Nanobody mutations against ribosomal protein uL11

The target is large ribosomal subunit protein uL11 from Stenotrophomonas maltophilia.

Target sequence: MAKKVVGYIKLQVKAGQANPSPPVGPALGQRGLNIMEFCKAFNAATQKLEPGLPVPVIITAYSDRTFTFITKSTPATTLLKKAAGISSGSKRPNTEKVGKVTRKQLEEIAKAKEPDLTAADLDAAVRTIAGSARSMGLVVEG

Starting nanobody, numbered sequentially along the chain: QVQLQESGGGLVQAGGSLRLSCAASGNEYELRLLGWYRQAPGKEREFVAAIDIDGSTMYADSVKGRFTISRDNAKNTVYLQMNSLKPEDTAVYYCASGDFDYWGQGTQVTVSS

Backbone model:
Amino acid sequence: MAKKVVGYIKLQVKAGQANPSPPVGPALGQRGLNIMEFCKAFNAATQKLEPGLPVPVIITAYSDRTFTFITKSTPATTLLKKAAGISSGSKRPNTEKVGKVTRKQLEEIAKAKEPDLTAADLDAAVRTIAGSARSMGLVVEG
Amino acid sequence: QVQLQESGGGLVQAGGSLRLSCAASGNEYELRLLGWYRQAPGKEREFVAAIDIDGSTMYADSVKGRFTISRDNAKNTVYLQMNSLKPEDTAVYYCASGDFDYWGQGTQVTVSS
């Protein structure tokens, strides 16, 4: 008899640094899921990432109290904040700029998100990320 | 109902050792995963170590190789052996259940230089 999905847990967990502290312990504990098992599996799955990089994770809980999870790539806005050295974007991005990024930084972000890009695909990805940067109040140089 | 009581804290010189104890009573399910957490003045509480009922352990990077967590299931007691203590280990140490529904009063550990 196939096990049924009973719910999903969406978290952001730092790469290589999952432990029972909130939000992990309380989120999994209230569903009776094995907290230690998740932390060890997540840390193994993210061991090649930069330690501490926030990683979105979706945990699927099943009726037999087992789980699976998937990790997602870090959002471009998070990588842009890191590259520009800011904690938040602008409330008025057209008139109030909060930082700067260079084209080289945008290329690095694009490659980190999709490492197998061709040159033409890279230019398109950079333009998309540049748009995101401007929308959050960053000045794009280069 | 679950009760957790820490003991074994105190003042110790840098390089010294202390052994903390967490005496637990209550529902077996609630006590399957137990952990040690610490909070220094003006800082957020941070994870130190955890031990599952099957003996699996996990440690914060800052304490690996210096601290050892263990448990005696017959006594419902979890221990934290702290060796090679540093001034930055100074904090109130708390024992807590894995889902954070239950935690103790805390025990002060002070490491002098």

All structures and binding effects here come from computation, not from measurement.

1. What does p.Tyr29Leu + p.Leu33Arg + p.Thr57Asp do to the binder? Its Tyr29 grazes target Gly32 and Arg65, its Leu33 rests on target Pro20 and Ile35, and its Thr57 backbone hydrogen-bonds to target Lys40. Prediction: the variant scores far below the starting design, our baseline. No reliable pose emerges. A charge in Leu33's nonpolar surroundings may be responsible, but the mutations cannot be separated.

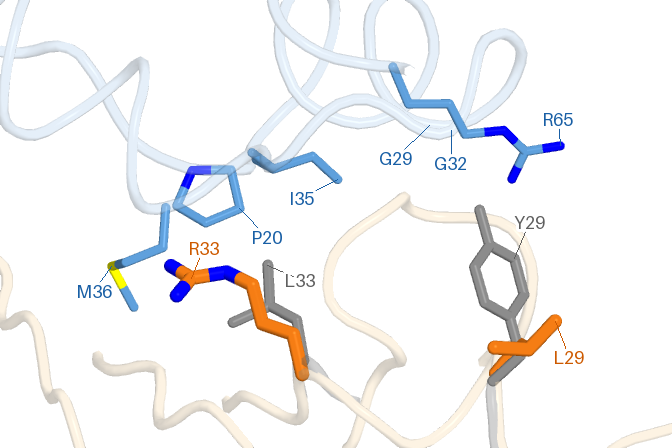
Mutations p.Leu33Arg + p.Tyr29Leu overlaid on the baseline pose near target Pro20, Ile35 and Arg65, with old side chains gray, new ones orange and target residues blue. Here and below, any dashes link polar atoms that lie close in one sampled model; only those that persist from model to model count as bonds in the text.

2. Binder Asp99, in CDR3, lightly touches target Gly25, Pro26, Gly29 and Ile35. What follows from p.Asp99Tyr? Prediction: essentially no change, and the baseline stays. The ring settles against target Gly29 and Ile35, and binder Tyr37 meets target Ser21. However, binder Phe100 loses its packing with target Ser21 and Pro22, perhaps cancelling the gain.

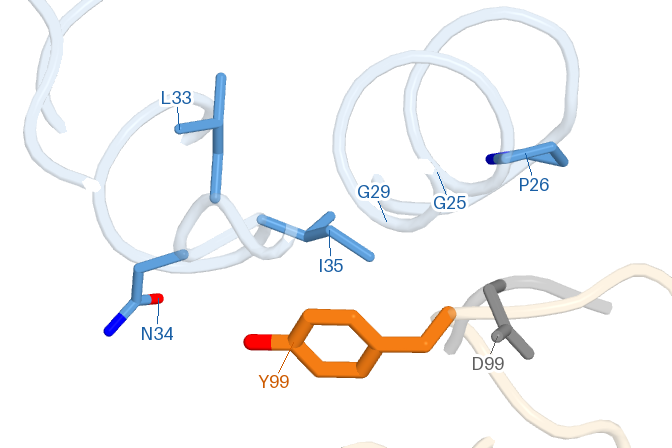
Mutation p.Asp99Tyr beside target Gly29 and Ile35.

3. How does p.Tyr29Asp + p.Asp52Leu + p.Met58Val fare? Binder Tyr29 skims target Gly32 and Arg65, binder Asp52 skims target Asn34 and Met36, and binder Met58 lies against target Asn19, Met36, Cys39 and Lys40. Prediction: the effect is strongly negative. The binder cannot be placed with confidence. Short, branched valine plausibly lacks methionine's reach, though the other mutations may contribute.

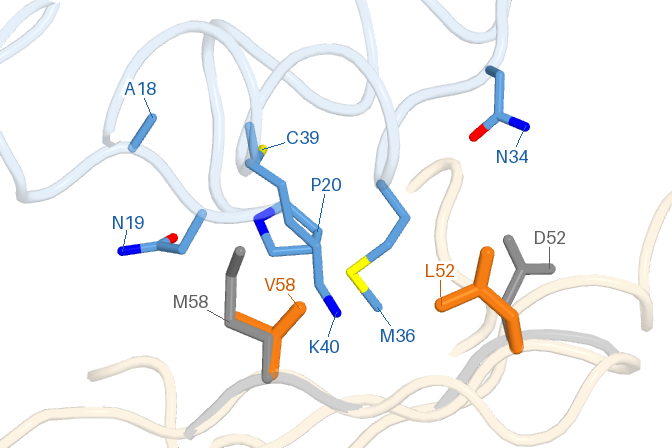
Mutations p.Met58Val + p.Asp52Leu overlaid on the baseline pose near target Asn19, Met36 and Lys40.

4. Binder Ala50, in CDR2, just reaches target Pro20 and Met36. What happens with p.Ala50Lys? Prediction: this variant is far less likely to bind, by the model. It has no dependable pose, which suggests that a long, charged side chain fits poorly in this nonpolar space.

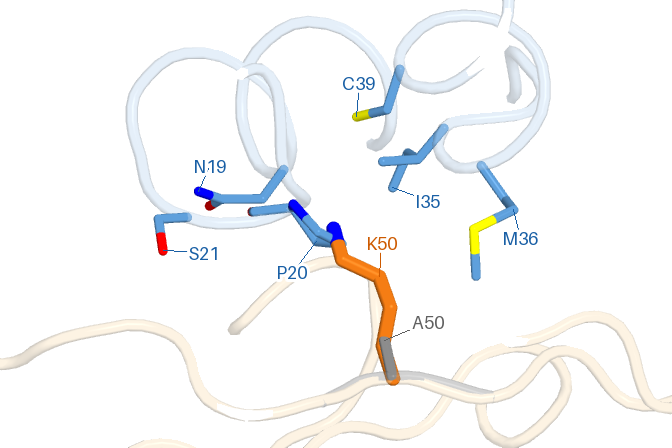
Mutation p.Ala50Lys overlaid on the baseline pose near target Pro20 and Met36.

5. What about p.Asp99Ser, where the binder's aspartate brushes target Gly25, Pro26, Gly29 and Ile35? Prediction: the variant outperforms the baseline in silico and replaces it. Serine makes the same faint contacts, so these do not explain the gain. Removing a charge might help, although uncharged tyrosine brings no benefit here.

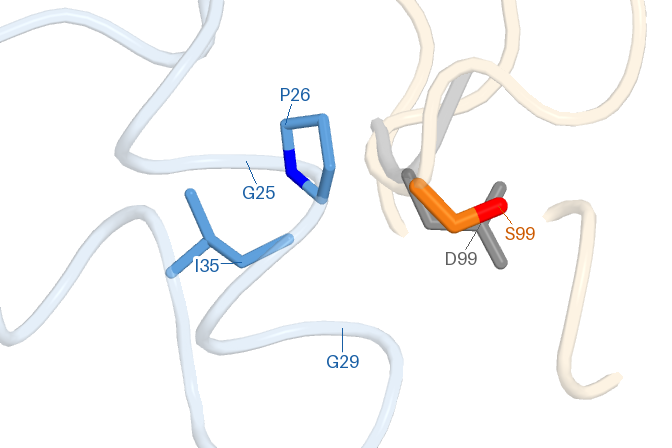
Mutation p.Asp99Ser with target Gly25, Pro26, Gly29 and Ile35.

6. Binder Ser56, in CDR2, sits at the fringe of target Met36 and Lys40. What does p.Ser56Asp bring? Prediction: the variant scores level with the baseline and is not kept. Aspartate presses against target Lys40 and forms a salt bridge, whose benefit may be offset by the cost of drawing both charges away from water.

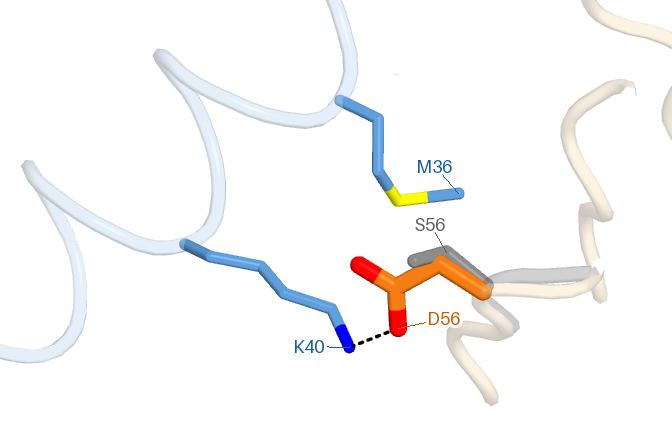
Mutation p.Ser56Asp beside target Met36 and Lys40.

7. Binder Leu33, in CDR1, nestles against target Pro20 and Ile35, while the backbone of binder Thr57 bonds to target Lys40. Where does p.Leu33Tyr + p.Thr57Ser land? Prediction: far below the baseline. The model finds no convincing pose. Since serine can offer the same backbone bond, crowding by tyrosine seems the likelier cause, though it is not tested alone.

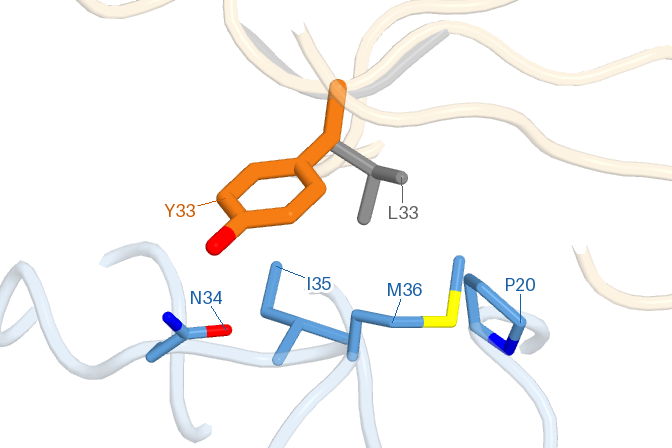
Mutation p.Leu33Tyr overlaid on the baseline pose near target Pro20 and Ile35.

8. What should we expect of p.Ile51Thr + p.Phe100Glu? Binder Ile51 hardly meets target Met36, whereas binder Phe100 covers target Pro20, Ser21, Pro22 and Pro26. Prediction: the modelled interaction gets weaker. Thr51 remains marginal, and Glu100 keeps the packing except with target Pro20. A carboxylate probably suits these proline rings less well than an aromatic face does, but threonine may share the blame.

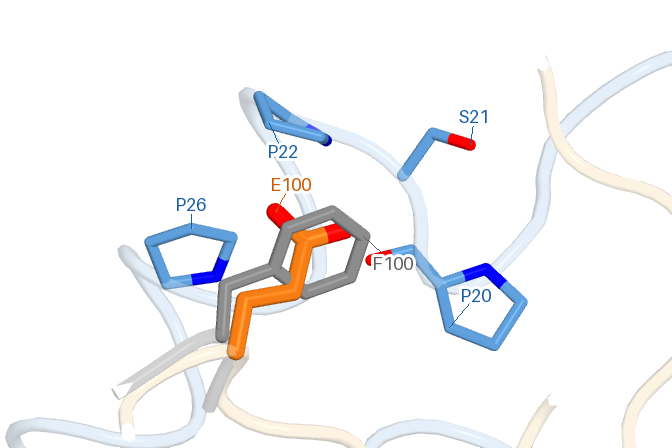
Mutation p.Phe100Glu with target Pro20, Ser21, Pro22 and Pro26.

9. And p.Leu33Met + p.Thr57Phe + p.Gly98Lys? Binder Leu33 contacts target Pro20 and Ile35, binder Thr57 bonds to target Lys40, and binder Gly98 grazes target Pro20, Gly25, Pro26 and Ile35. Prediction: the variant underperforms in silico. Met33 adds target Met36, but Phe57 lacks the backbone bond and Lys98 makes only glancing contacts. Binder Met58 and Phe100 also shift, leaving target Lys40 and Pro22 for Pro20 and Gly25. The looser hold on target Lys40 may matter.

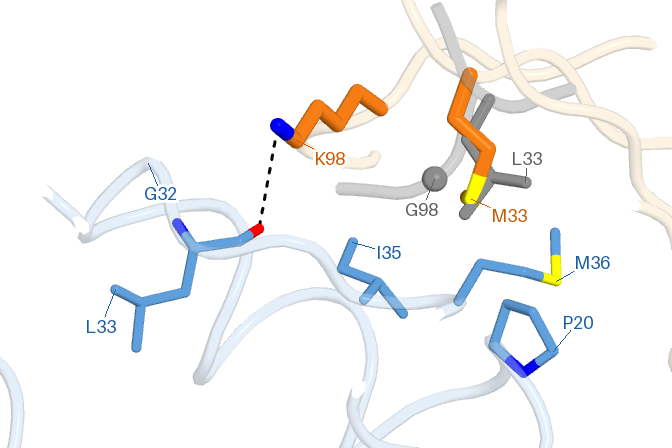
Mutations p.Leu33Met + p.Gly98Lys near target Pro20, Ile35 and Met36.

10. Binder Ala50 borders target Pro20 and Met36, and binder Phe100 spans target Pro20, Ser21, Pro22 and Pro26. What comes of p.Ala50Ile + p.Phe100Pro? Prediction: the effect is negative. Ile50 fits against target Pro20 and Met36, but Pro100 only brushes target Pro20, which binder Leu33 no longer packs against. Uncovering the proline-rich patch probably outweighs the added contact, although isoleucine could itself be disruptive.

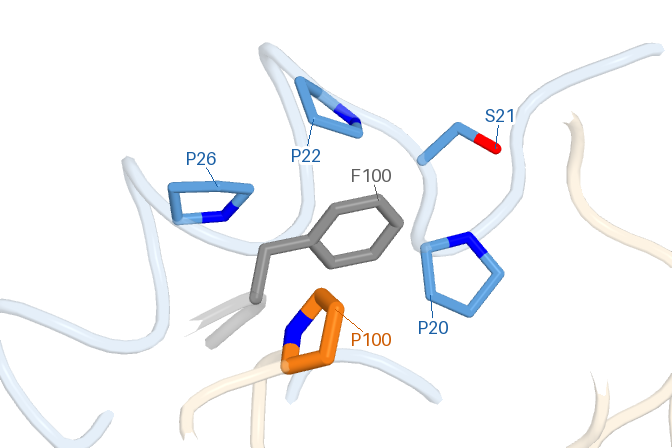
Mutation p.Phe100Pro with target Pro20, Ser21, Pro22 and Pro26.

11. How does p.Phe100Gln + p.Asp101Arg compare? Binder Phe100 lies across that same patch, while binder Asp101 has no lasting target contact. Prediction: the modelled interaction gets stronger, and this variant becomes the baseline. Gln100 stays against target Ser21, Pro22 and Pro26 and hydrogen-bonds to the backbone of target Pro20. Arg101 finds no steady partner, and binder Met58 slips off target Lys40. Glutamine can donate a hydrogen bond where glutamate cannot, a plausible advantage, but the charge reversal at 101 may also count.

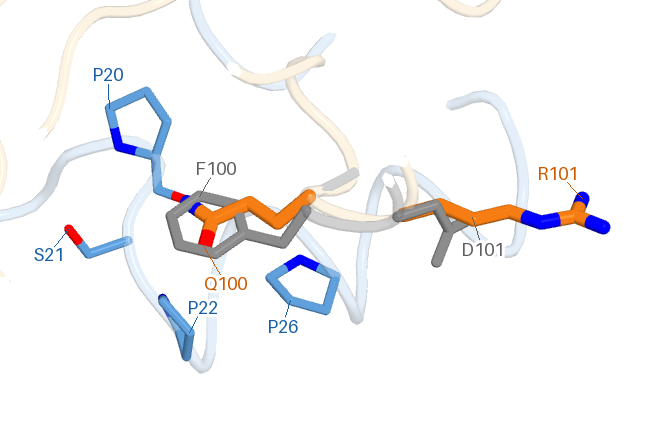
Mutations p.Phe100Gln + p.Asp101Arg near target Pro20, Ser21, Pro22 and Pro26.

12. What does p.Ser56Asp do on this baseline, where the binder's serine still skims target Met36 and Lys40? Prediction: the effect is about neutral, so serine stays. The salt bridge to target Lys40 forms, and binder Met58 regains that lysine. Added contacts evidently need not strengthen predicted binding.

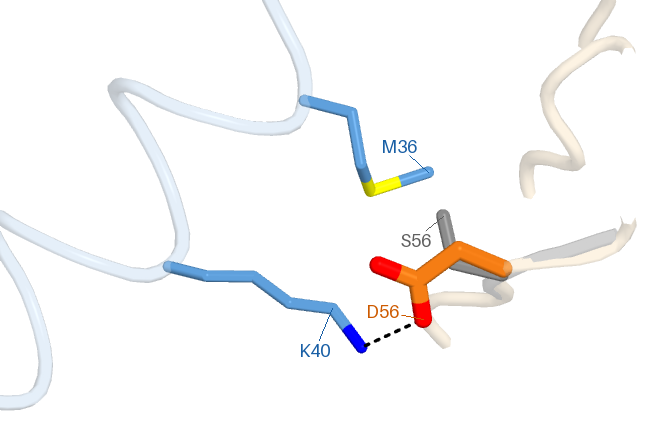
Mutation p.Ser56Asp with target Met36 and Lys40.

13. Binder Gly98, in CDR3, makes slight contact with target Pro20, Gly25 and Ile35. What is the effect of p.Gly98Phe? Prediction: the modelled interaction gets much weaker. The ring merely grazes target Gly29, Leu33 and Ile35, while binder Gln100 loses its packing with target Pro22. The loop may need glycine's small size or backbone freedom.

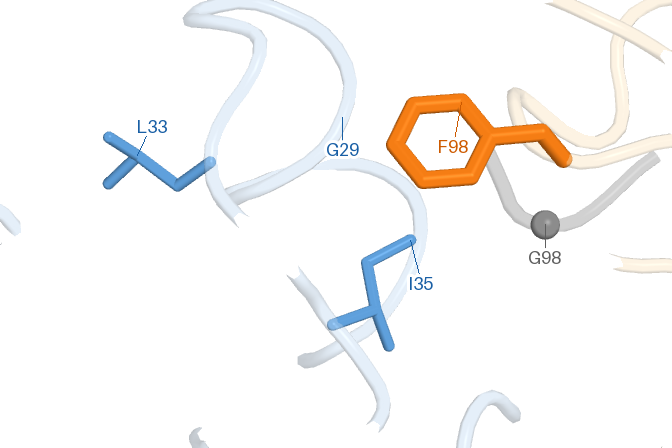
Mutation p.Gly98Phe beside target Gly29, Leu33 and Ile35.

14. Where does p.Leu33Met + p.Ala50Met + p.Gly98Tyr lead? Binder Leu33 rests on target Pro20 and Ile35; binder Ala50 brushes target Pro20 and Met36, and binder Gly98 target Pro20, Gly25 and Ile35. Prediction: the variant heavily underperforms in silico. Met33 moves to target Met36, and Met50 meets target Pro20 and Met36. Tyr98 leans on target Gly32 and Ile35 and bonds to the backbone of target Leu33 and Asn34. Yet binder Gln100 again loses target Pro22, so the added bulk may distort the fit.

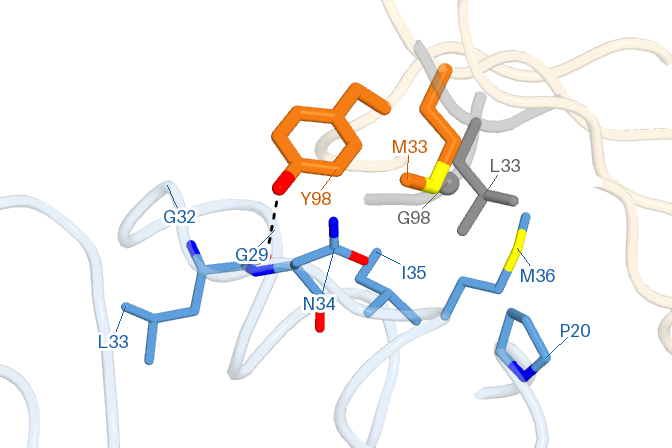
Mutations p.Gly98Tyr + p.Leu33Met near target Gly32, Leu33, Asn34, Ile35 and Met36.

15. Binder Tyr29 only just reaches target Arg65. What happens with p.Tyr29Arg? Prediction: binding is about as likely as before, and the baseline stands. The new arginine lies near the like charge of target Arg65; perhaps water and flexible side chains soften the repulsion.

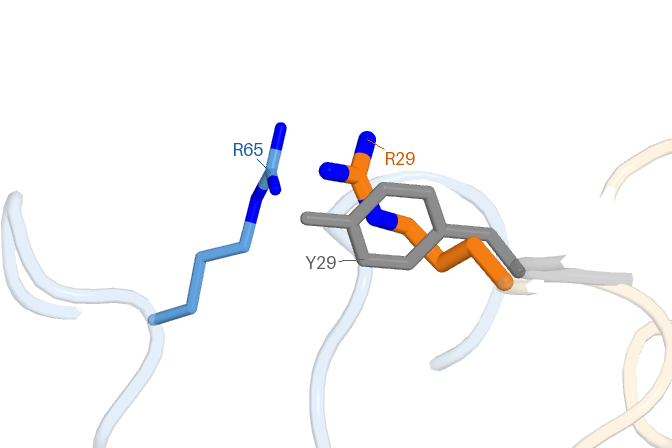
Mutation p.Tyr29Arg beside target Arg65.

16. What about p.Ser56Asp + p.Ser99Asp + p.Arg101Tyr? Binder Ser56 skims target Met36 and Lys40, binder Ser99 now rests on target Gly29, and binder Arg101 has no stable target contact. Prediction: the variant scores above the baseline and takes its place. Asp56 forms the salt bridge to target Lys40, Asp99 keeps target Gly29, and Tyr101 makes no steady contact. Binder Leu33 loses its packing with target Pro20. Since Asp56 alone is neutral and serine earlier beats aspartate at 99, the gain may involve position 101 or the combination; the contacts leave this open.

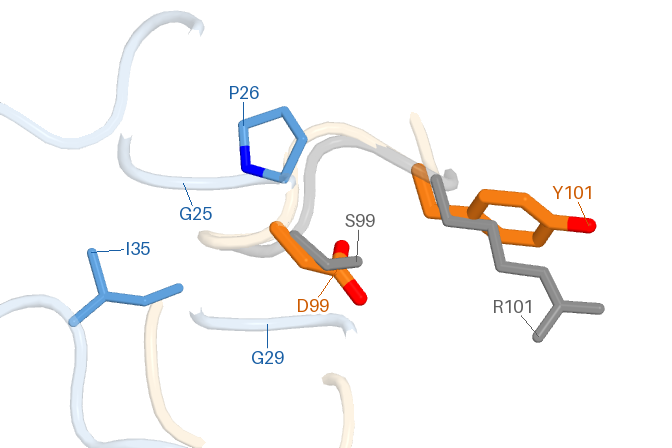
Mutations p.Ser99Asp + p.Arg101Tyr with target Gly25, Pro26, Gly29 and Ile35.

17. Binder Ala50 still lightly touches target Pro20 and Met36. How does p.Ala50Leu fare? Prediction: the effect is strongly negative, and alanine stays. No trustworthy pose is found. Uncharged leucine fares poorly just as lysine does, suggesting limited room here, although the isoleucine and methionine variants do retain a pose.

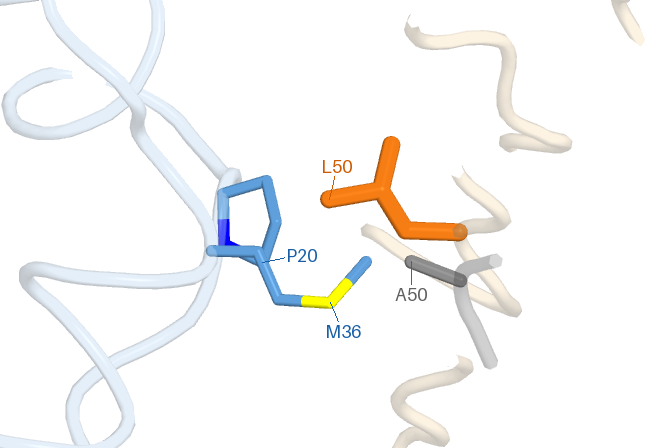
Mutation p.Ala50Leu overlaid on the baseline pose near target Pro20 and Met36.

The best design is variant 16, which far outperforms the start in silico and has a confidently predicted interface. It carries p.Ser56Asp + p.Phe100Gln + p.Asp101Tyr, with position 99 back at aspartate.

Final sequence: QVQLQESGGGLVQAGGSLRLSCAASGNEYELRLLGWYRQAPGKEREFVAAIDIDGDTMYADSVKGRFTISRDNAKNTVYLQMNSLKPEDTAVYYCASGDQYYWGQGTQVTVSS

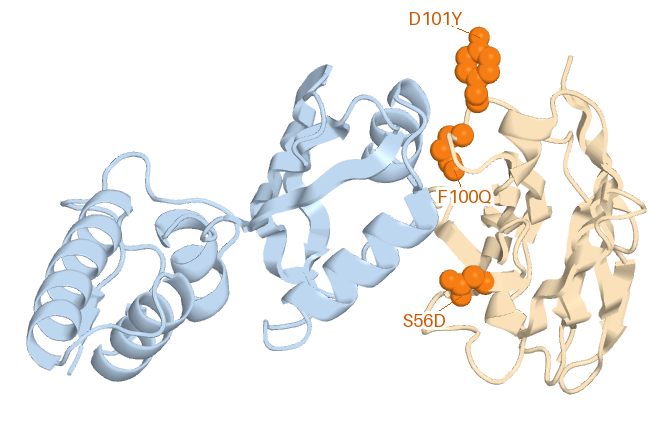
The final complex, with the target pale blue, the binder pale orange and side chains that differ from the start as orange spheres.

What, then, does this target want? The predictions favor a binder that covers its proline-rich loop and the nearby helical surface. Binder Phe47 lays an aromatic ring on target Asn19 and Pro20. Binder Gln100 offers a neutral hydrogen-bond donor to the backbone of target Pro20 while resting on target Pro22 and Pro26. Medium-sized nonpolar side chains carry much of the rest: binder Leu33 against target Ile35 and Met36, and binder Met58 across target Asn19, Met36, Cys39 and Lys40.

Target Lys40 also takes a backbone bond from binder Thr57 and a salt bridge from binder Asp56, though that bridge alone brings no predicted gain. Binder Tyr29 and Asp99, which meet target Gly32 and Gly29 respectively, occupy more tolerant positions.

The predictions favor keeping binder Ala50 and Gly98 small, since every variant enlarging either underperforms. Less certainly, because these mutations come in groups, they disfavor arginine or tyrosine at binder position 33, valine at 58, glutamate or proline at 100, and losing the backbone bond at 57.